The target was a DUF4142 domain-containing protein from Nitrospirota.

Target sequence: MSRVLHLLCASMFMVITGACAEAADIRPTVTTGAAAASPMKVAETKALLRDLWLGHILSIRNVAVATMDKNAAAREAAESTVVTNAEQIARSIEPFYGKSSSDKLFTLLAGHYTAIRDHLDALAAGNQDDQDLAVTVLTANAADISSFLSSANPYLPKHRLMGLLTAHAAHHMTEFRQLKAGEYVREGETWHGMKQHIYIVADALTDGLAAQFPEKF

Starting minibinder sequence: MASVSGFTKEDAAAILEELRELPGDDLEPVAKQLISAMLDQFPDLDDFDFDLDDPDFYDKVDDALFGDDE

The predicted pose of the binder on its target:
Amino acid sequence: MSRVLHLLCASMFMVITGACAEAADIRPTVTTGAAAASPMKVAETKALLRDLWLGHILSIRNVAVATMDKNAAAREAAESTVVTNAEQIARSIEPFYGKSSSDKLFTLLAGHYTAIRDHLDALAAGNQDDQDLAVTVLTANAADISSFLSSANPYLPKHRLMGLLTAHAAHHMTEFRQLKAGEYVREGETWHGMKQHIYIVADALTDGLAAQFPEKF
Amino acid sequence: MASVSGFTKEDAAAILEELRELPGDDLEPVAKQLISAMLDQFPDLDDFDFDLDDPDFYDKVDDALFGDDE
Repeated sequence: MSRVLHLLCASMFMVITGACAEAADIRPTVTTGAAAASPMKVAETKALLRDLWLGHILSIRNVAVATMDKNAAAREAAESTVVTNAEQIARSIEPFYGKSSSDKLFTLLAGHYTAIRDHLDALAAGNQDDQDLAVTVLTANAADISSFLSSANPYLPKHRLMGLLTAHAAHHMTEFRQLKAGEYVREGETWHGMKQHIYIVADALTDGLAAQFPEKF
Repeated sequence: MASVSGFTKEDAAAILEELRELPGDDLEPVAKQLISAMLDQFPDLDDFDFDLDDPDFYDKVDDALFGDDE
């Protein structure tokens, strides 16, 4: 029995124990209907996903700053962090959908980053045609991510995900323009808005997971 | 059809709603560029000239998606 399964069994026992404590029943047989997601476990998962998705926008911001500063060593280090973070985000769905789905999400997130990076590089080089191409690729990738997640989770409508991911892209593109233009105060304002928005993304994902798999929370 | 083979006008409407509600004046030019690029995927909208500086830009996009019988 894997270490993950052992931890899950311990968590399930703790949930059952809590229910028994509330009932004060001599014979604590749980005959209630489908288990509702634990508010504490939902809050813990929201905190985890908010941290991971904040790490996503932070590492990409570091790529953008290093790119505009023409600092190849800092850019390479920041890109390594983007990849590690994308692996962590992909692994966050593995307890719910398994390794194959986690690996697919990583591939999609890598494609998302590649499109973002191509846009950043085209913007830094002043190449409008390459910027337009990167936007097309980014939009197609957002549709692929949205289709993947909505096909896996009926509580994550495709249209909601497309709106969230496209708005997320708008934040990145705006930030990159501001950094190129040297508009650092305005970039800080965009960053605040981007952080608030990425928490909406992370929370939507968490709520969708909790709605589909209440027994795992 | 479960794989969702195309980008639909309903998808475009959801994106339009999210992008027009984004807070911050600096996001608007980028939001309009994304909306314009999105609409290029609909051949029946080829005849529309979406001026990004038009004060009625969002209304004209909304009309193109939902108000035109063609």

All structures and effects on binding described here were predicted by computation, and none was measured.

The first variant combined Arg20→Tyr and Val30→Ile in the binder and was predicted to bind worse than the starting sequence, which remained the working design. Position 20 made no lasting target contact with either side chain. In helix 2, Val30 had rested against the target's Ala170, Met173, Thr174 and Arg177, and isoleucine kept all but Arg177. That loss may have contributed, although neither replacement was tested alone.

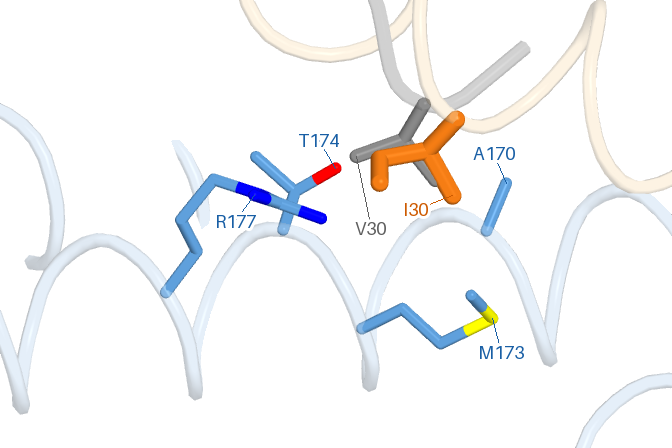
Val30→Ile beside target Ala170, Met173, Thr174 and Arg177, with the old side chain in gray, the new one in orange and target residues in blue. Dashes in these pictures mark polar contacts in a single prediction; the text goes by what most predictions agree on, which may be fewer bonds.

Leu27→Met, in helix 2, was favored by the calculation and entered the working design. Leucine had touched target His171 and Thr174; methionine kept both and added Ala170. Its flexible, unbranched side chain probably followed this surface more closely. Elsewhere, binder Gln33 and Ala37 gained contacts, while binder Leu22 drew back from target Ala167.

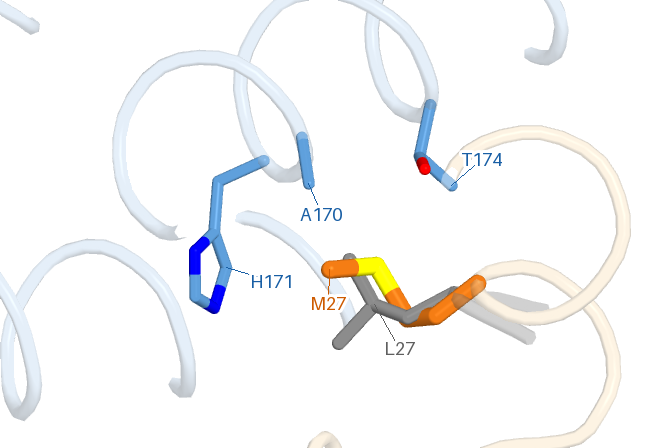
Leu27→Met beside target Ala170, His171 and Thr174.

Phe7→Val with Ala37→Val came out ahead in the prediction, and both were kept. In the binder's opening loop, Phe7 had reached target Thr139, Ala143 and Met162, whereas valine met only Met162. In helix 2, the enlarged residue 37 moved its contact from target Val135 to Thr139. One side chain may have taken up room released by the other, but their separate contributions were unknown.

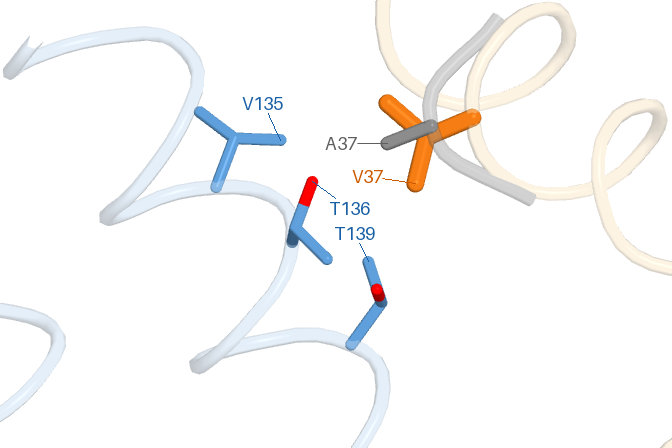
Ala37→Val near target Val135, Thr136 and Thr139.

Ile15→Val with Leu22→Ile was predicted to be tolerated, without a gain, and was not adopted. The shorter residue 15, in helix 1, still lay against target Met162 and Thr166. In the following loop, Ile22 settled on target Ala167 and His171, which leucine had only grazed. A small loss and a small gain could have cancelled, or both replacements could have been neutral.

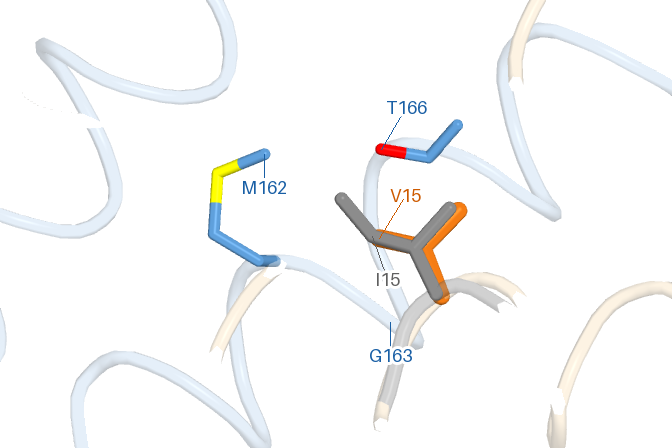
Ile15→Val near target Met162, Gly163 and Thr166.

Asp11→Glu, in helix 1, was predicted to weaken binding and was dropped. The salt bridge to target Lys158 survived, but contact with target Met162 and a hydrogen bond to the backbone of target His159 did not. Binder Gly6 also lost its backbone hydrogen bond to Lys158. Since the charge was unchanged, the extra methylene apparently suited this spot less well.

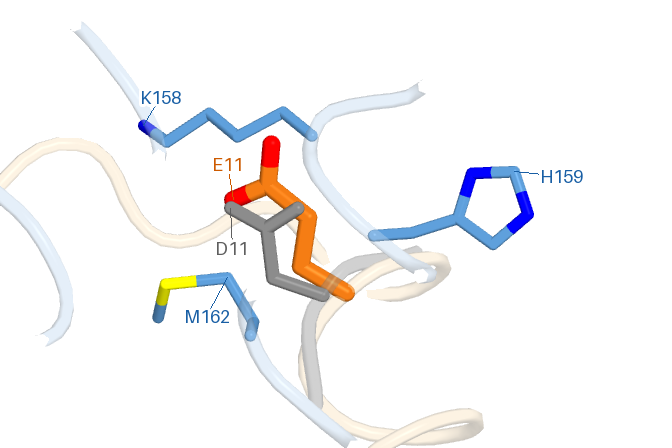
Asp11→Glu beside target Lys158, His159 and Met162.

The variant carrying Ile15→Phe and Met27→Lys was strongly disfavored by the calculation and was set aside. Residue 15 kept target Thr166 but exchanged Met162 for Ala167. Lys27 only brushed target Thr174, giving up methionine's fit against Ala170 and His171, and the binder shifted on the target. A bulky ring at one site and a charge in place of nonpolar packing at the other were both plausible causes.

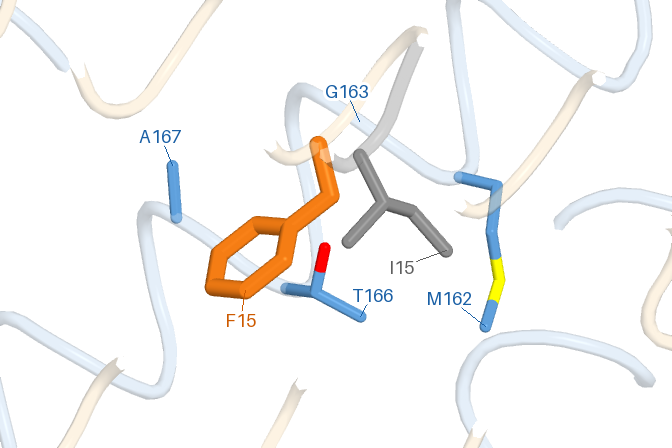
Ile15→Phe with target Met162, Gly163, Thr166 and Ala167.

With Val4→Arg and Glu18→Asp, the binder was predicted to bind far worse, so neither was retained. Loop position 4 had no stable target contact before or after, and both acids at position 18, in helix 1, touched target Gly163. The losses lay elsewhere: binder Glu10 let go of target His159, and binder Asp11 of target Met162. Contacts at the replaced positions did not explain so large a drop.

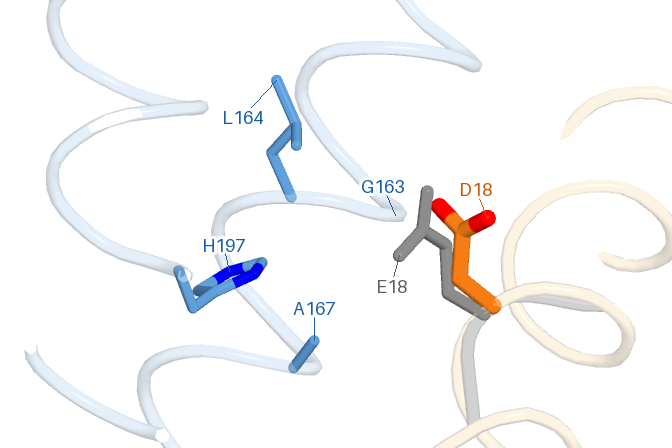
Glu18→Asp near target Gly163, Leu164, Ala167 and His197.

Glu18→Met with Val30→Glu came out about level in the prediction, leaving the working design as it was. Met18 extended its contact from target Gly163 to Leu164 and Ala167. Glu30 lost target Ala170 but formed a hydrogen bond to Thr174 and a salt bridge with Arg177. The added interactions brought no net benefit, perhaps because stripping water from a carboxylate has a cost.

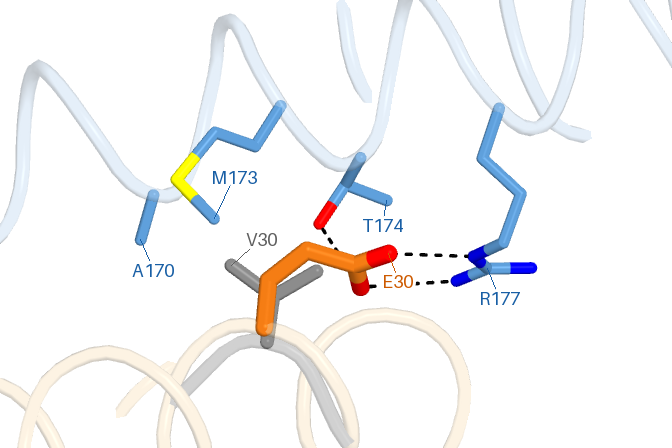
Val30→Glu beside target Ala170, Met173, Thr174 and Arg177.

Val4→Thr left predicted binding essentially unchanged and was not taken forward. Neither of these similarly shaped side chains held a contact with the target from the opening loop. Binder Val30 lost target Thr174, and binder Gln33 lost a hydrogen bond to target Asp132, without evident cost.

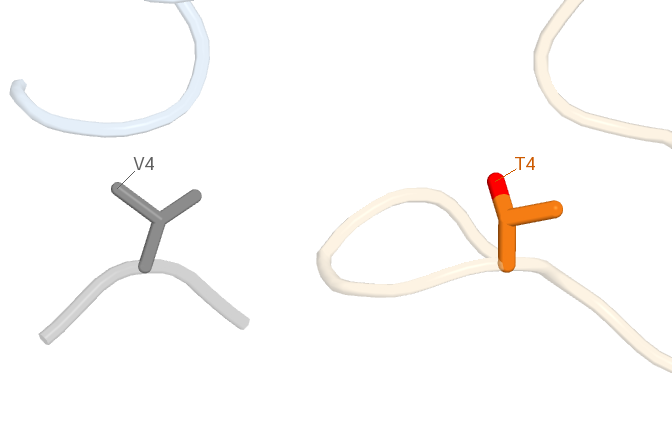
Val4→Thr, with the old binder overlaid on the new pose and no target residue near enough to draw.

Glu10→Asp with Gln33→Phe was predicted to be highly damaging and was discarded. In helix 1, Glu10 had leaned on target His159 and hydrogen-bonded to it, while the shorter aspartate scarcely reached it. In helix 2, Phe33 lay against target Asp132, Val135 and Met173 but could not make glutamine's hydrogen bond to Asp132. Each replacement removed a polar interaction, and either or both could have been responsible.

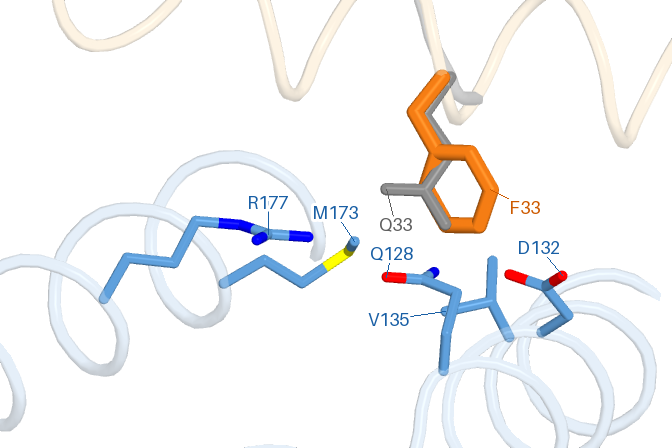
Gln33→Phe among target Gln128, Asp132, Val135, Met173 and Arg177.

Leu19→Val, in helix 1, came out far behind in the prediction, and leucine stayed. It had spanned target Thr166 and Ala167, whereas valine reached only Thr166. Contacts also rearranged farther away, with binder Glu10 losing target His159 and binder Val37 moving from target Thr139 to Thr136. This single replacement suggested that leucine's reach helped seat the whole binder.

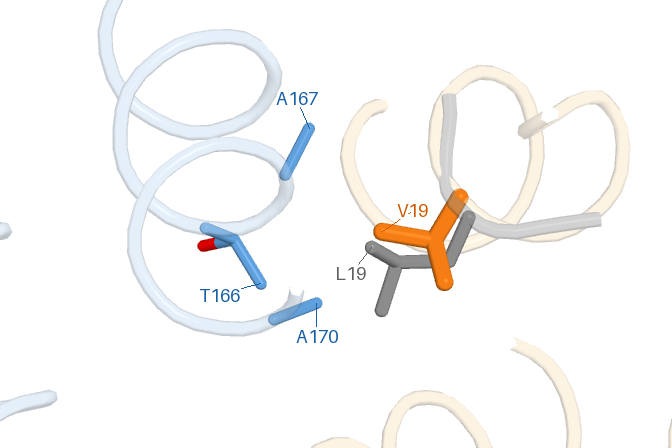
Leu19→Val near target Thr166, Ala167 and Ala170.

The pair Met27→Ala and Val37→Ala was disfavored by the calculation and was not kept. Ala27 lost target Ala170 and His171 and hardly met Thr174, while Ala37 still touched target Thr139 as valine had. Binder Leu19 and Val30 also lost contacts. The space left by methionine seemed the likelier cause, though this variant did not isolate it.

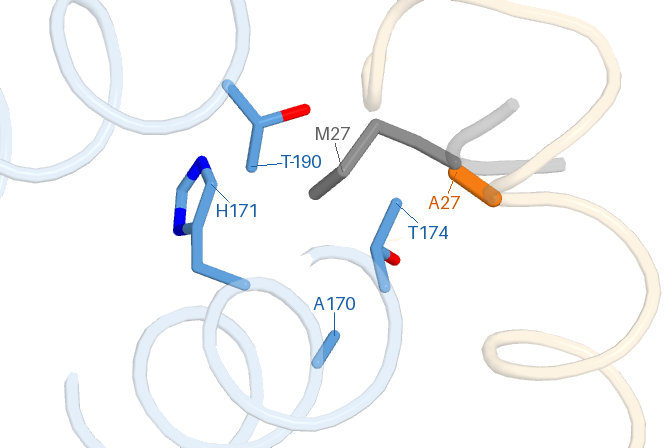
Met27→Ala with target Ala170, His171, Thr174 and Thr190.

Ala14→Gly with Leu22→Ile was predicted to be advantageous and became the working design. In helix 1, Ala14 had rested on target His159, whereas glycine only skimmed His159 and Gly163. Ile22 made fuller contact with target Ala167 than leucine had. Binder Glu18 gained a hydrogen bond to target His197, although binder Asp11 and Gln33 each lost one. Removing the methyl group may have let the helix settle differently, but neither replacement was tried alone, and Ile22 had given no gain alongside Val15.

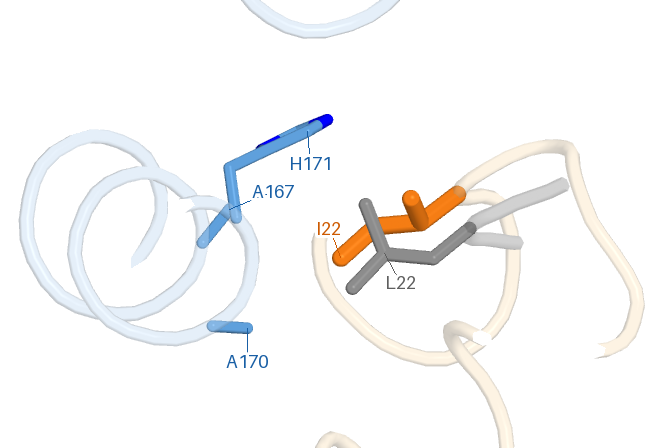
Leu22→Ile near target Ala167, Ala170 and His171.

Ile15→Val with Lys32→Asp was predicted to weaken binding greatly and was rejected. Residue 15 again kept target Met162 and Thr166, and position 32, in helix 2, had no persistent target contact in either form, so the contacts offered little explanation. The earlier tolerance of Val15 cast suspicion on the charge reversal in an already acidic binder, but valine might also have cost more now that Gly14 was its neighbour.

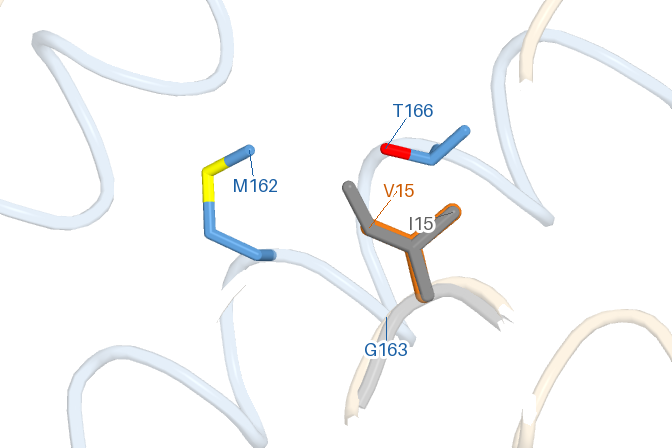
Ile15→Val beside target Met162, Gly163 and Thr166.

Val7→Leu was neither favored nor disfavored by the calculation, and valine was retained. Despite its greater length, leucine made only glancing contact with target Met162, on which valine had rested, and binder Gly6 lost its backbone hydrogen bond to target Lys158. Extra bulk in this loop appeared to offer nothing.

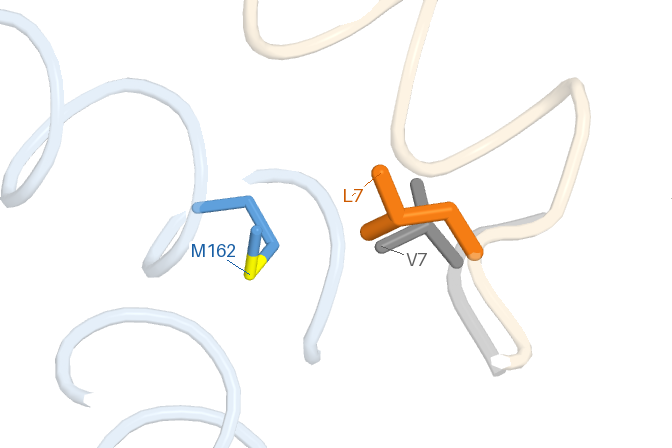
Val7→Leu beside target Met162.

Val4→Ile was predicted to bind about as well as the working design, which stood unchanged. Neither side chain engaged the target consistently. Together with the threonine variant, this suggested that position 4 was indifferent to modest changes.

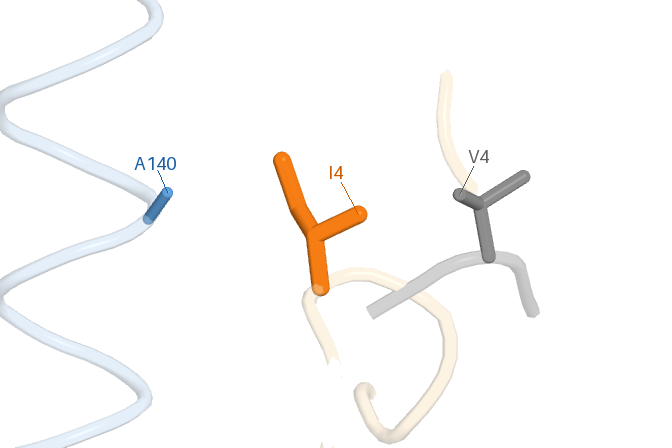
Val4→Ile near target Ala140, with the old binder overlaid on the new pose.

Leu34→Phe with Tyr58→Ser fell far behind in the prediction and was not adopted. In helix 2, Leu34 had fitted against target Thr166, Ala169, Ala170 and Met173. Phenylalanine traded Ala169 for Val135, and binder Val7 and Leu19 lost their packing on the target, as though the ring had propped the interface open. Position 58, in helix 3, made no regular target contact either way, but losing its tyrosine could have disturbed the binder's own fold.

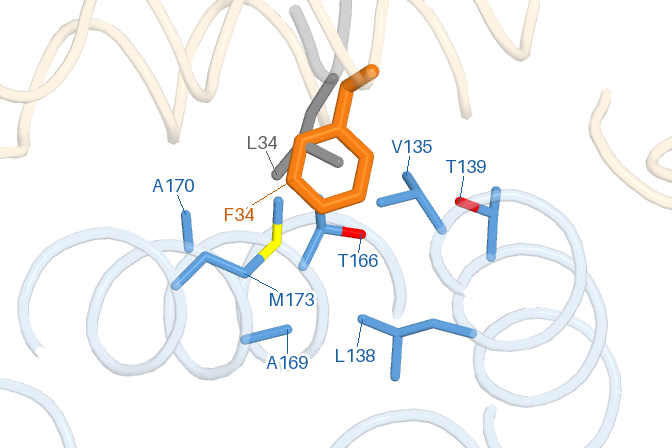
Leu34→Phe among target residues including Val135, Thr166, Ala169, Ala170 and Met173.

The best design carried Phe7→Val, Ala14→Gly, Leu22→Ile, Leu27→Met and Ala37→Val. It was predicted to bind far better than the starting design, and its interface was modelled with confidence.

Final sequence: MASVSGVTKEDAAGILEELREIPGDDMEPVAKQLISVMLDQFPDLDDFDFDLDDPDFYDKVDDALFGDDE

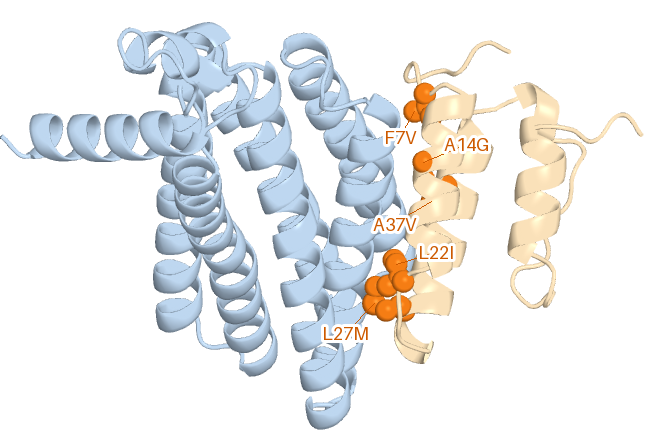
The final complex, with the target in pale blue, the binder in pale orange and the side chains that differ from the start as orange spheres.

Overall, the predictions favored closely fitted, nonaromatic hydrophobic side chains along the target helix from Met162 to Thr174. Binder Ile15, Leu19, Met27, Val30 and Leu34 carried this core, flanked by Val7, Ile22 and Val37. Single replacements gave the clearest preferences here: methionine over leucine at position 27 and leucine over valine at 19. Glycine at 14 with isoleucine at 22, and the valines at 7 and 37, were supported only as pairs.

Around the core, the favored design placed polar side chains of suitable length. Binder Asp11, preferred to glutamate, paired with target Lys158, and binder Asp26 with target Gln178 and Arg186. Binder Glu10, Glu18 and Gln33 hydrogen-bonded to target His159, His197 and Arg177, respectively. The predictions argued most directly against lengthening binder residue 11 or shortening residue 19. On the weaker evidence of paired replacements, they also argued against aromatic rings at 15, 33 or 34, lysine or alanine at 27, and aspartate at 10, 18 or 32.